# Designing a helical minibinder against a phage head closure protein

The target was a phage head closure protein from Bacillales, possibly a single domain of it. Its binding site combined a largely hydrophobic helical stretch with a neighboring strand surface and several polar loops.

Target sequence: NYKLCPQFKELLPMYFSNLNTPIDLIGSKIEMNANGIPKKTQAVLFSTFAQVKVQTFDQATAAMGNGVPTDTITFIIRYDQPQKIKNDMQIKYDGEIYEIEQQLPNKDTGVNQIICKKAG

Starting 89-residue minibinder: SSSNENLAKLVEKVPVEQQFAIIKEAIELSLKEVEDEDIRERFERLLEEVKRVEEEGEDEKVSGLIKRLLEIDDLRYELKMERYRARNQ

Every complex described here was modelled, and every binding outcome was predicted rather than measured.

Initially, binder helices 1 and 2 lay against target Phe8, Leu12, Tyr15 and Phe16, while helix 4 ran from target Phe16 past Arg78 to Phe49. Each variant was built on and compared with the parent sequence, meaning the best design up to that point.

## 1. S30E+E33M

S30E+E33M was predicted to weaken binding greatly. In binder helix 2, Glu33 had packed against target Ser17 and hydrogen-bonded to Asn20, whereas methionine only grazed both. Glu30 pressed against target Phe16, which serine had hardly reached. Either the missing bond or a charge beside an aromatic ring could have been costly.

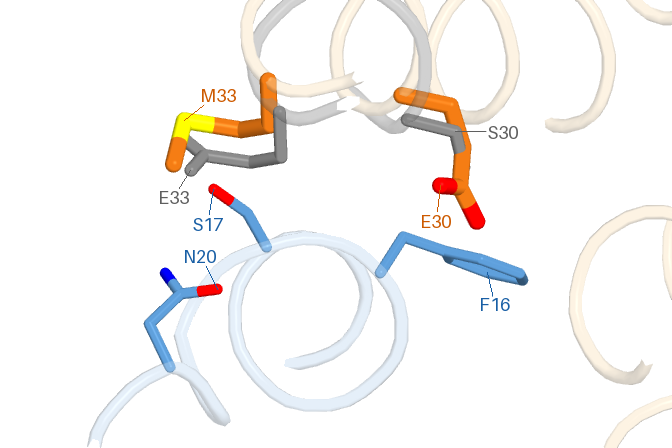
S30E+E33M is shown with old side chains in gray, new ones in orange, and target Phe16, Ser17 and Asn20 in blue. Here and below, any dashes link polar atoms that lie close in one sampled model; the description keeps to bonds found in a majority of the models.

## 2. D73W+Y77S

With D73W+Y77S, predicted affinity was essentially unchanged, so the parent sequence stayed. In binder helix 4, Trp73 kept contact with target Phe16 and replaced aspartate's salt bridge to Arg78 with packing. Ser77 gave up tyrosine's hydrogen bond to target Thr48 and its packing against Phe49 and Arg78. The added ring may have offset the removed one.

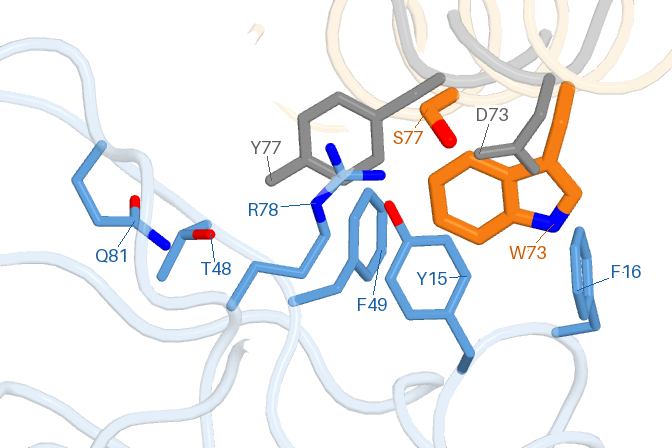
D73W+Y77S is shown beside target Phe16, Thr48, Phe49 and Arg78.

## 3. S1V+L10H+I22W+K80V

The calculation strongly disfavored S1V+L10H+I22W+K80V. Binder Ser1 had been peripheral, but Leu10 had covered target Phe8, Ile22 had nestled among Leu4, Phe8 and Leu12, and Lys80 had hydrogen-bonded to Asn20 and the Leu19 backbone. The variant could not be placed reliably, so crowding by tryptophan is only one possible cause.

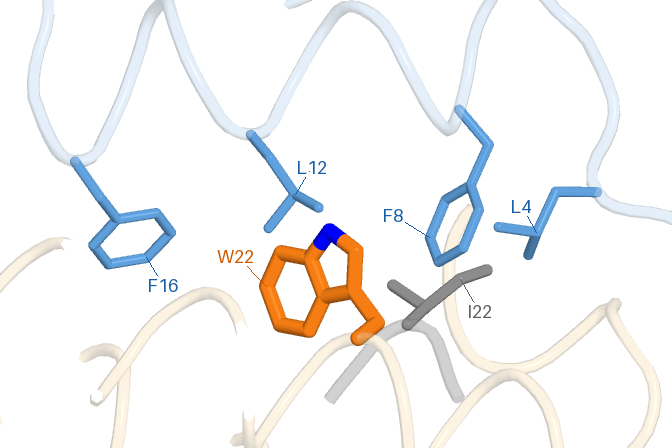
I22W is shown among target Leu4, Phe8, Leu12 and Phe16.

## 4. V14L+E17N+D73S+Y84M

V14L+E17N+D73S+Y84M left the modelled interaction about as strong and was not kept. In a shifted pose, binder loop residue Leu14 reached target Leu4 and Phe8, while binder position 17 stayed off the interface. Ser73 lost the salt bridge to target Arg78, and Met84 lost the hydrogen bond to target Asp24 but still covered Ser47 and Phe49. Extra hydrophobic packing may have balanced the polar losses.

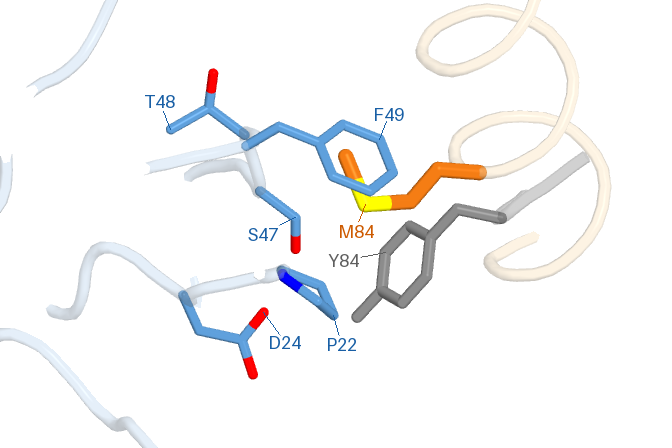
Y84M is shown with target Pro22, Asp24, Ser47, Thr48 and Phe49.

## 5. A26E+L29T+D73V+Y84Q

A26E+L29T+D73V+Y84Q brought a large predicted loss. The binder shifted, and its position 26 exchanged packing against target Phe16 for a hydrogen bond to Ser17. Thr29 lost leucine's hold on target Leu12, Pro13 and Ser17, Val73 could not pair with target Arg78, and Gln84 retained only target Phe49. Reduced nonpolar coverage probably contributed.

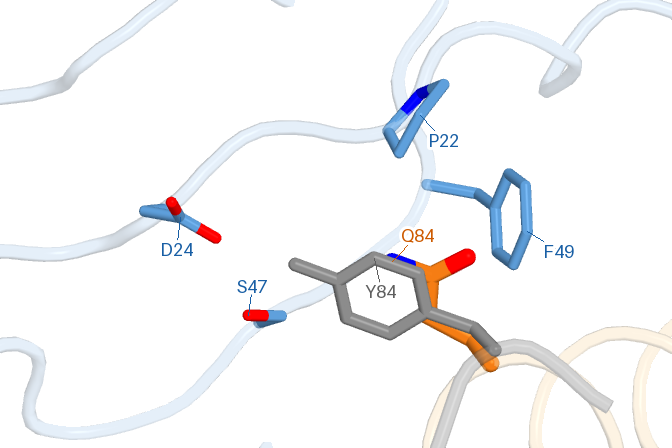
Y84Q is shown near target Pro22, Asp24, Ser47 and Phe49.

## 6. N4I+L7R+E33D+L69F

Predicted affinity decreased with N4I+L7R+E33D+L69F. Binder Ile4 lost asparagine's hydrogen bond to target Tyr15, and the shorter Asp33 no longer reached the target. As the pose moved, Arg7 left target Tyr15 for Met14 and Thr109, and Phe69 switched from target Phe16 to Tyr15. A charge at binder position 7 may have suited this aromatic patch poorly.

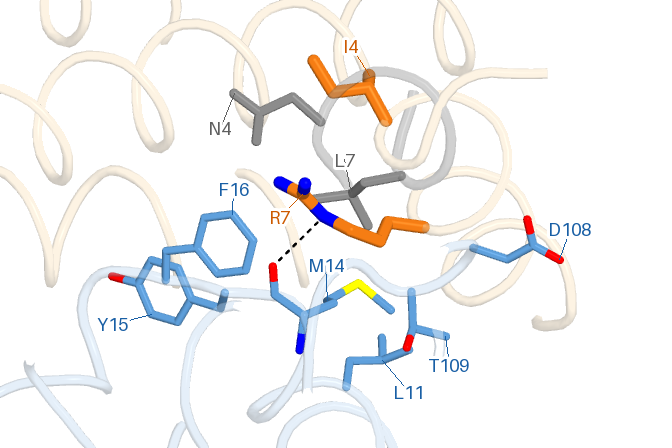
N4I+L7R is shown with target Met14, Tyr15, Phe16 and Thr109.

## 7. L7F+S30F

L7F+S30F was heavily disfavored by the calculation. Binder Leu7 had rested on target Tyr15 and Phe16, with Ser30 at the edge of the latter. The added rings might have overfilled that space, but no dependable arrangement emerged to check this.

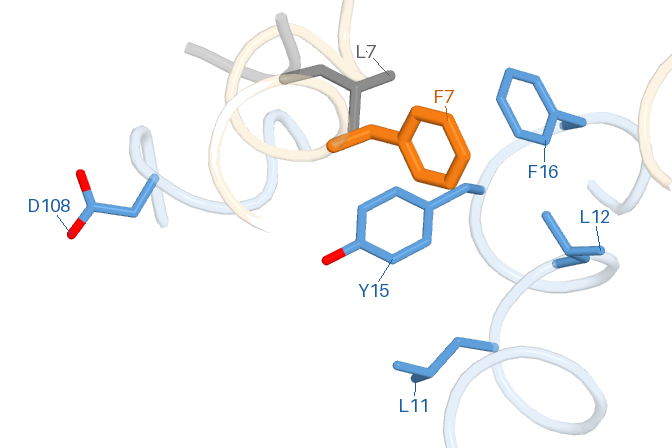
L7F is shown beside target Leu11, Leu12, Tyr15 and Phe16.

## 8. S3F+V11G+D73K+Y84R

The modelled interaction became much weaker with S3F+V11G+D73K+Y84R. Binder Phe3 lost serine's hydrogen bonds to target Asp80, Gly11 had no side chain to offer target Phe8, and the pose shifted. Lys73 removed the salt bridge and put a positive charge near target Arg78, while Arg84 lacked tyrosine's bond to target Asp24. Glycine may also have destabilized binder helix 1.

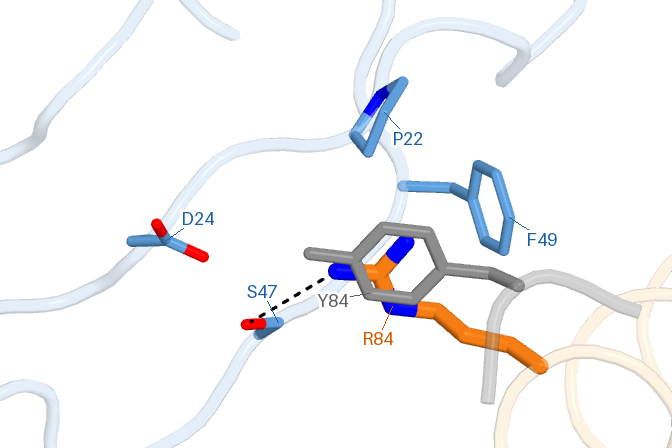
Y84R is shown against target Pro22, Asp24, Ser47 and Phe49.

## 9. L10S+Q18Y+A21F+L29F

L10S+Q18Y+A21F+L29F sharply decreased predicted affinity. Binder Tyr18 and Phe21 gained packing around target Tyr2, but Ser10 let go of target Phe8, and Phe29 moved off target Leu12 and Pro13 toward Asn18. New contacts at the rim apparently could not replace the leucines' fit against the target's helical surface.

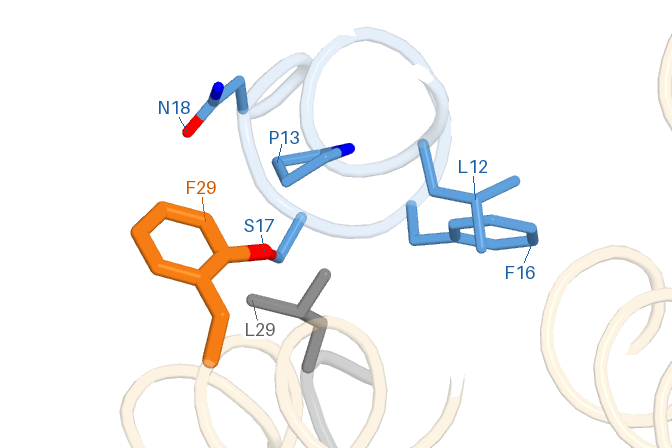
L29F is shown with target Leu12, Pro13, Ser17 and Asn18.

## 10. L10E+A21R+L29Q+E33N

L10E+A21R+L29Q+E33N was predicted to weaken binding substantially. Binder Glu10 still met target Phe8, but with a charged side chain, and Arg21 found no stable partner. Gln29 lost target Leu12 and Pro13, while Asn33 bonded to the target Ser17 backbone instead of Asn20. Polar groups are costly to pull out of water, which probably made them poor replacements for the leucines.

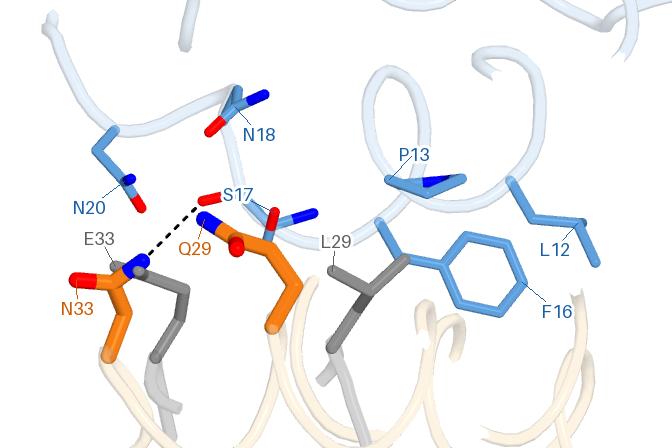
L29Q+E33N is shown near target Leu12, Pro13, Ser17 and Asn20.

## 11. L7I+E17A+A26L+L69K

L7I+E17A+A26L+L69K gave a predicted loss. Binder Ile7 lost target Tyr15, and Lys69 largely withdrew from target Phe16. Leu26 kept alanine's contact with that ring, and Ala17 remained marginal. Helix 1 also lost hydrogen bonds to target Tyr15 and Asp80, perhaps because the β-branched isoleucine seated it differently.

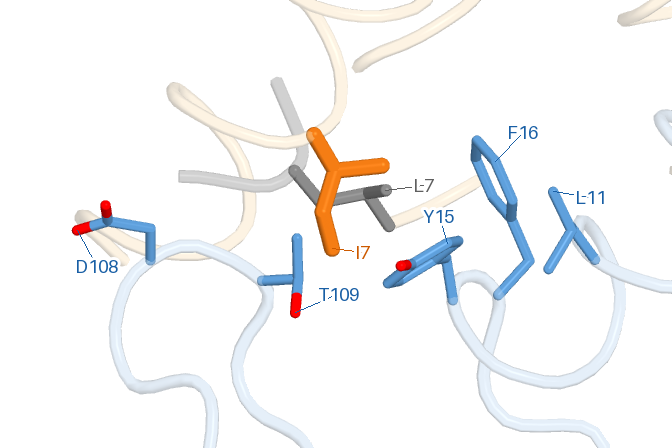
L7I is shown among target Leu11, Tyr15, Phe16 and Thr109.

## 12. L10W+Y84R

Predicted affinity fell steeply with L10W+Y84R. Binder Trp10 kept target Phe8 and added Gln7, Asp108 and Thr109. Arg84 replaced tyrosine's hydrogen bond to target Asp24 with a salt bridge, although both it and binder Met81 lost target Ser47. These contacts do not readily explain so large a drop.

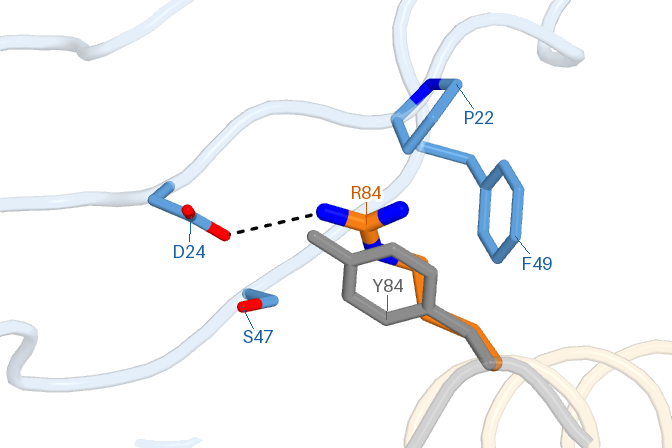
Y84R is shown beside target Pro22, Asp24, Ser47 and Phe49.

## 13. N6D+L10D

N6D+L10D produced a large predicted loss. In the parent sequence, Asn6 had sat near target Lys107 and Asp108, and Leu10 against target Phe8. The variant gave no trustworthy pose, but the aspartates plausibly removed hydrophobic packing and repelled target Asp108.

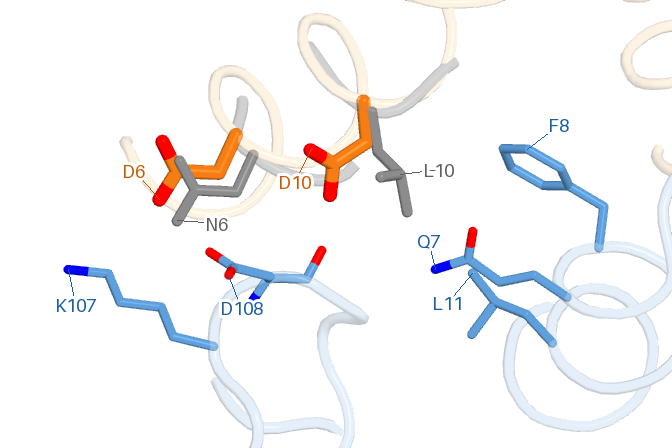
N6D+L10D is overlaid on the parent's pose, with target Phe8, Lys107 and Asp108.

## 14. N4F+A21M+S30F+Y77E

N4F+A21M+S30F+Y77E made the modelled interaction far weaker. Binder Phe4 and Phe30 both settled against target Phe16 while binder Leu69 and Leu70 lost it, suggesting that the new rings displaced existing packing. Glu77 formed a salt bridge with target Arg78 but surrendered Thr48 and Phe49. Binder Met21 made no lasting contact.

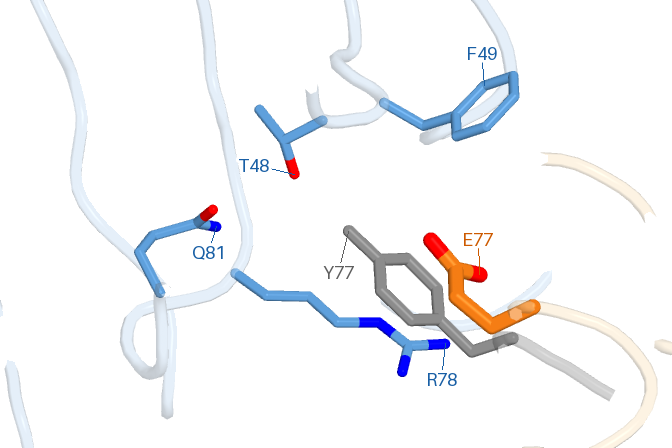
Y77E is shown with target Thr48, Phe49, Arg78 and Gln81.

## 15. E25Y+D73N

E25Y+D73N was predicted to strengthen binding and became the parent sequence. In binder helix 2, Tyr25 lay against target Leu4 and Leu12 as glutamate had, probably matching those leucines better with its ring. Asn73 kept target Phe16 and hydrogen-bonded to the Tyr15 backbone, while binder Asp74 took over the salt bridge to target Arg78. Neither substitution was tested alone.

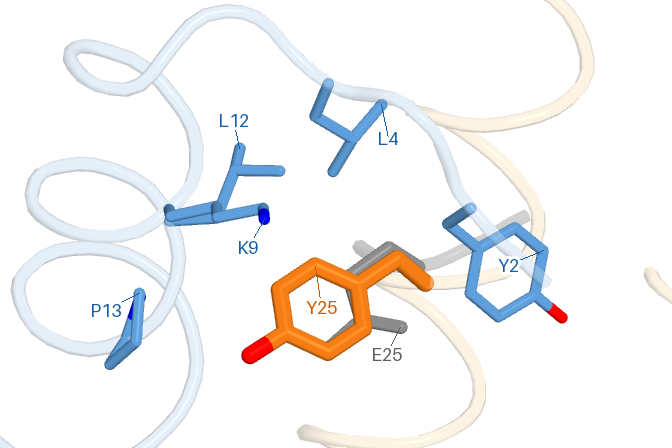
E25Y is shown near target Tyr2, Leu4 and Leu12.

## 16. L7F+V11W

L7F+V11W made little difference to predicted affinity and was not retained. Binder Phe7 touched target Leu11, Tyr15 and Phe16, just as leucine had, and Trp11 added target Phe16 to valine's contact with Phe8. This tolerance points toward S30F, or the pairing, as the problem in variant 7, although the parent sequence differed.

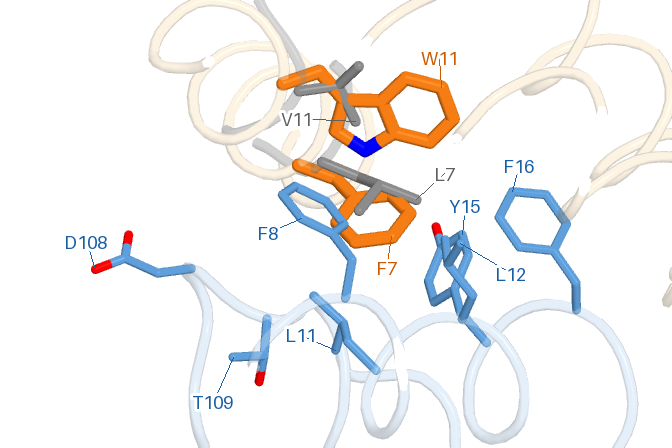
L7F+V11W is shown among target Phe8, Leu11, Tyr15 and Phe16.

## 17. S3A+N6G+E33V+R76M

The calculation favored S3A+N6G+E33V+R76M, and all four substitutions joined the parent sequence. Binder Ala3 packed against target Tyr15, Asp80 and Gly110 without serine's hydrogen bonds, and Val33 kept target Ser17. Gly6 and Met76 gave up bonds to the target backbone at Lys107 and Phe16, respectively. The contacts alone do not explain the gain, though burying fewer polar groups may have helped.

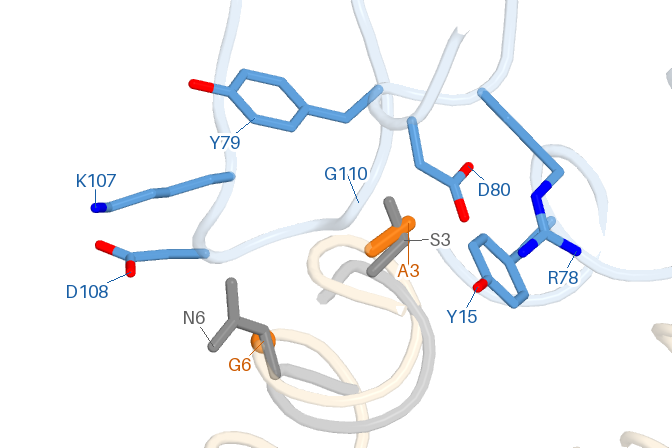
S3A+N6G is shown beside target Tyr15, Asp80, Lys107 and Gly110.

## 18. A3S+Y25M

A3S+Y25M was roughly neutral in the calculation, leaving the parent sequence in place. Binder Ser3 hydrogen-bonded to target Tyr79, Asp80 and Gly110, while Met25 kept target Leu12 but lost Tyr2 and Leu4. The effects may have cancelled, or both may have been small.

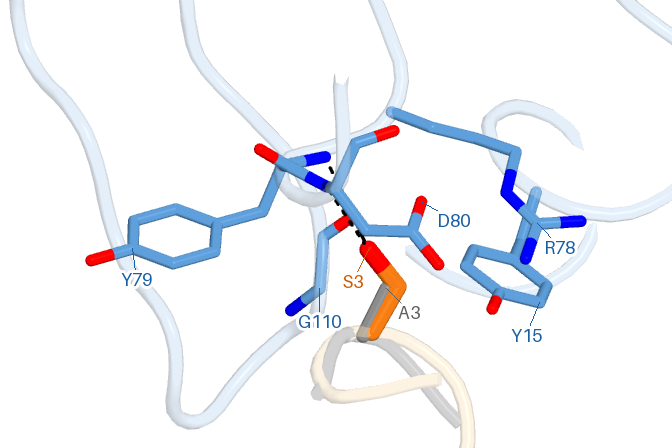
A3S is shown with target Tyr15, Tyr79, Asp80 and Gly110.

## The final design and what the target wants

The best design was variant 17, carrying S3A+N6G+E25Y+E33V+D73N+R76M relative to the start.

Final sequence: SSANEGLAKLVEKVPVEQQFAIIKYAIELSLKVVEDEDIRERFERLLEEVKRVEEEGEDEKVSGLIKRLLEINDLMYELKMERYRARNQ

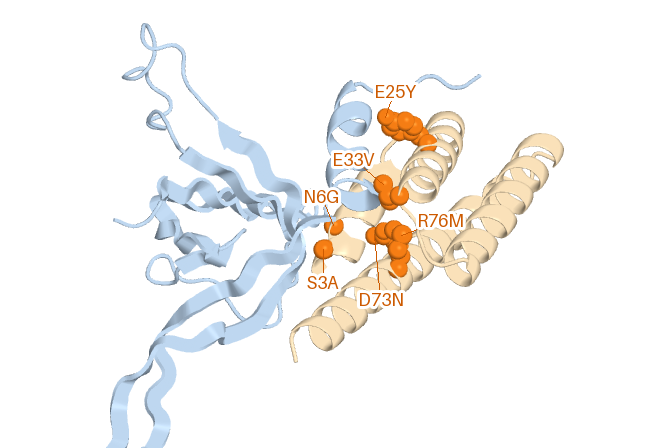
The final complex is shown with the target in pale blue, the binder in pale orange, and side chains changed from the start as orange spheres.

The predictions favored nonpolar coverage of target Leu4, Phe8, Leu12 and Phe16, supplied by binder Leu7, Leu10, Val11, Ile22, Ala26, Leu29, Leu69 and Leu70, with tyrosine or methionine at position 25. Every variant that replaced binder Leu10 or Leu29, or enlarged Ser30, suffered a large predicted loss, though always alongside other substitutions.

Along the target strands, the favored designs kept binder Tyr77, Lys80, Met81 and Tyr84, combining packing around target Phe49 with hydrogen bonds to Thr48, Asn20 and Asp24. They also paired a neutral Asn73 with Asp74, which bridged to target Arg78, and retained binder Asn4 as a hydrogen-bond partner for target Tyr15. Binder position 3 suited a small residue, either alanine or serine.

With the same caution about combined substitutions, the predictions argued against charges at binder positions 7, 10, 26 and 69, and against arginine or glutamine at 84. Extra contacts or a new salt bridge were not enough to ensure a predicted gain.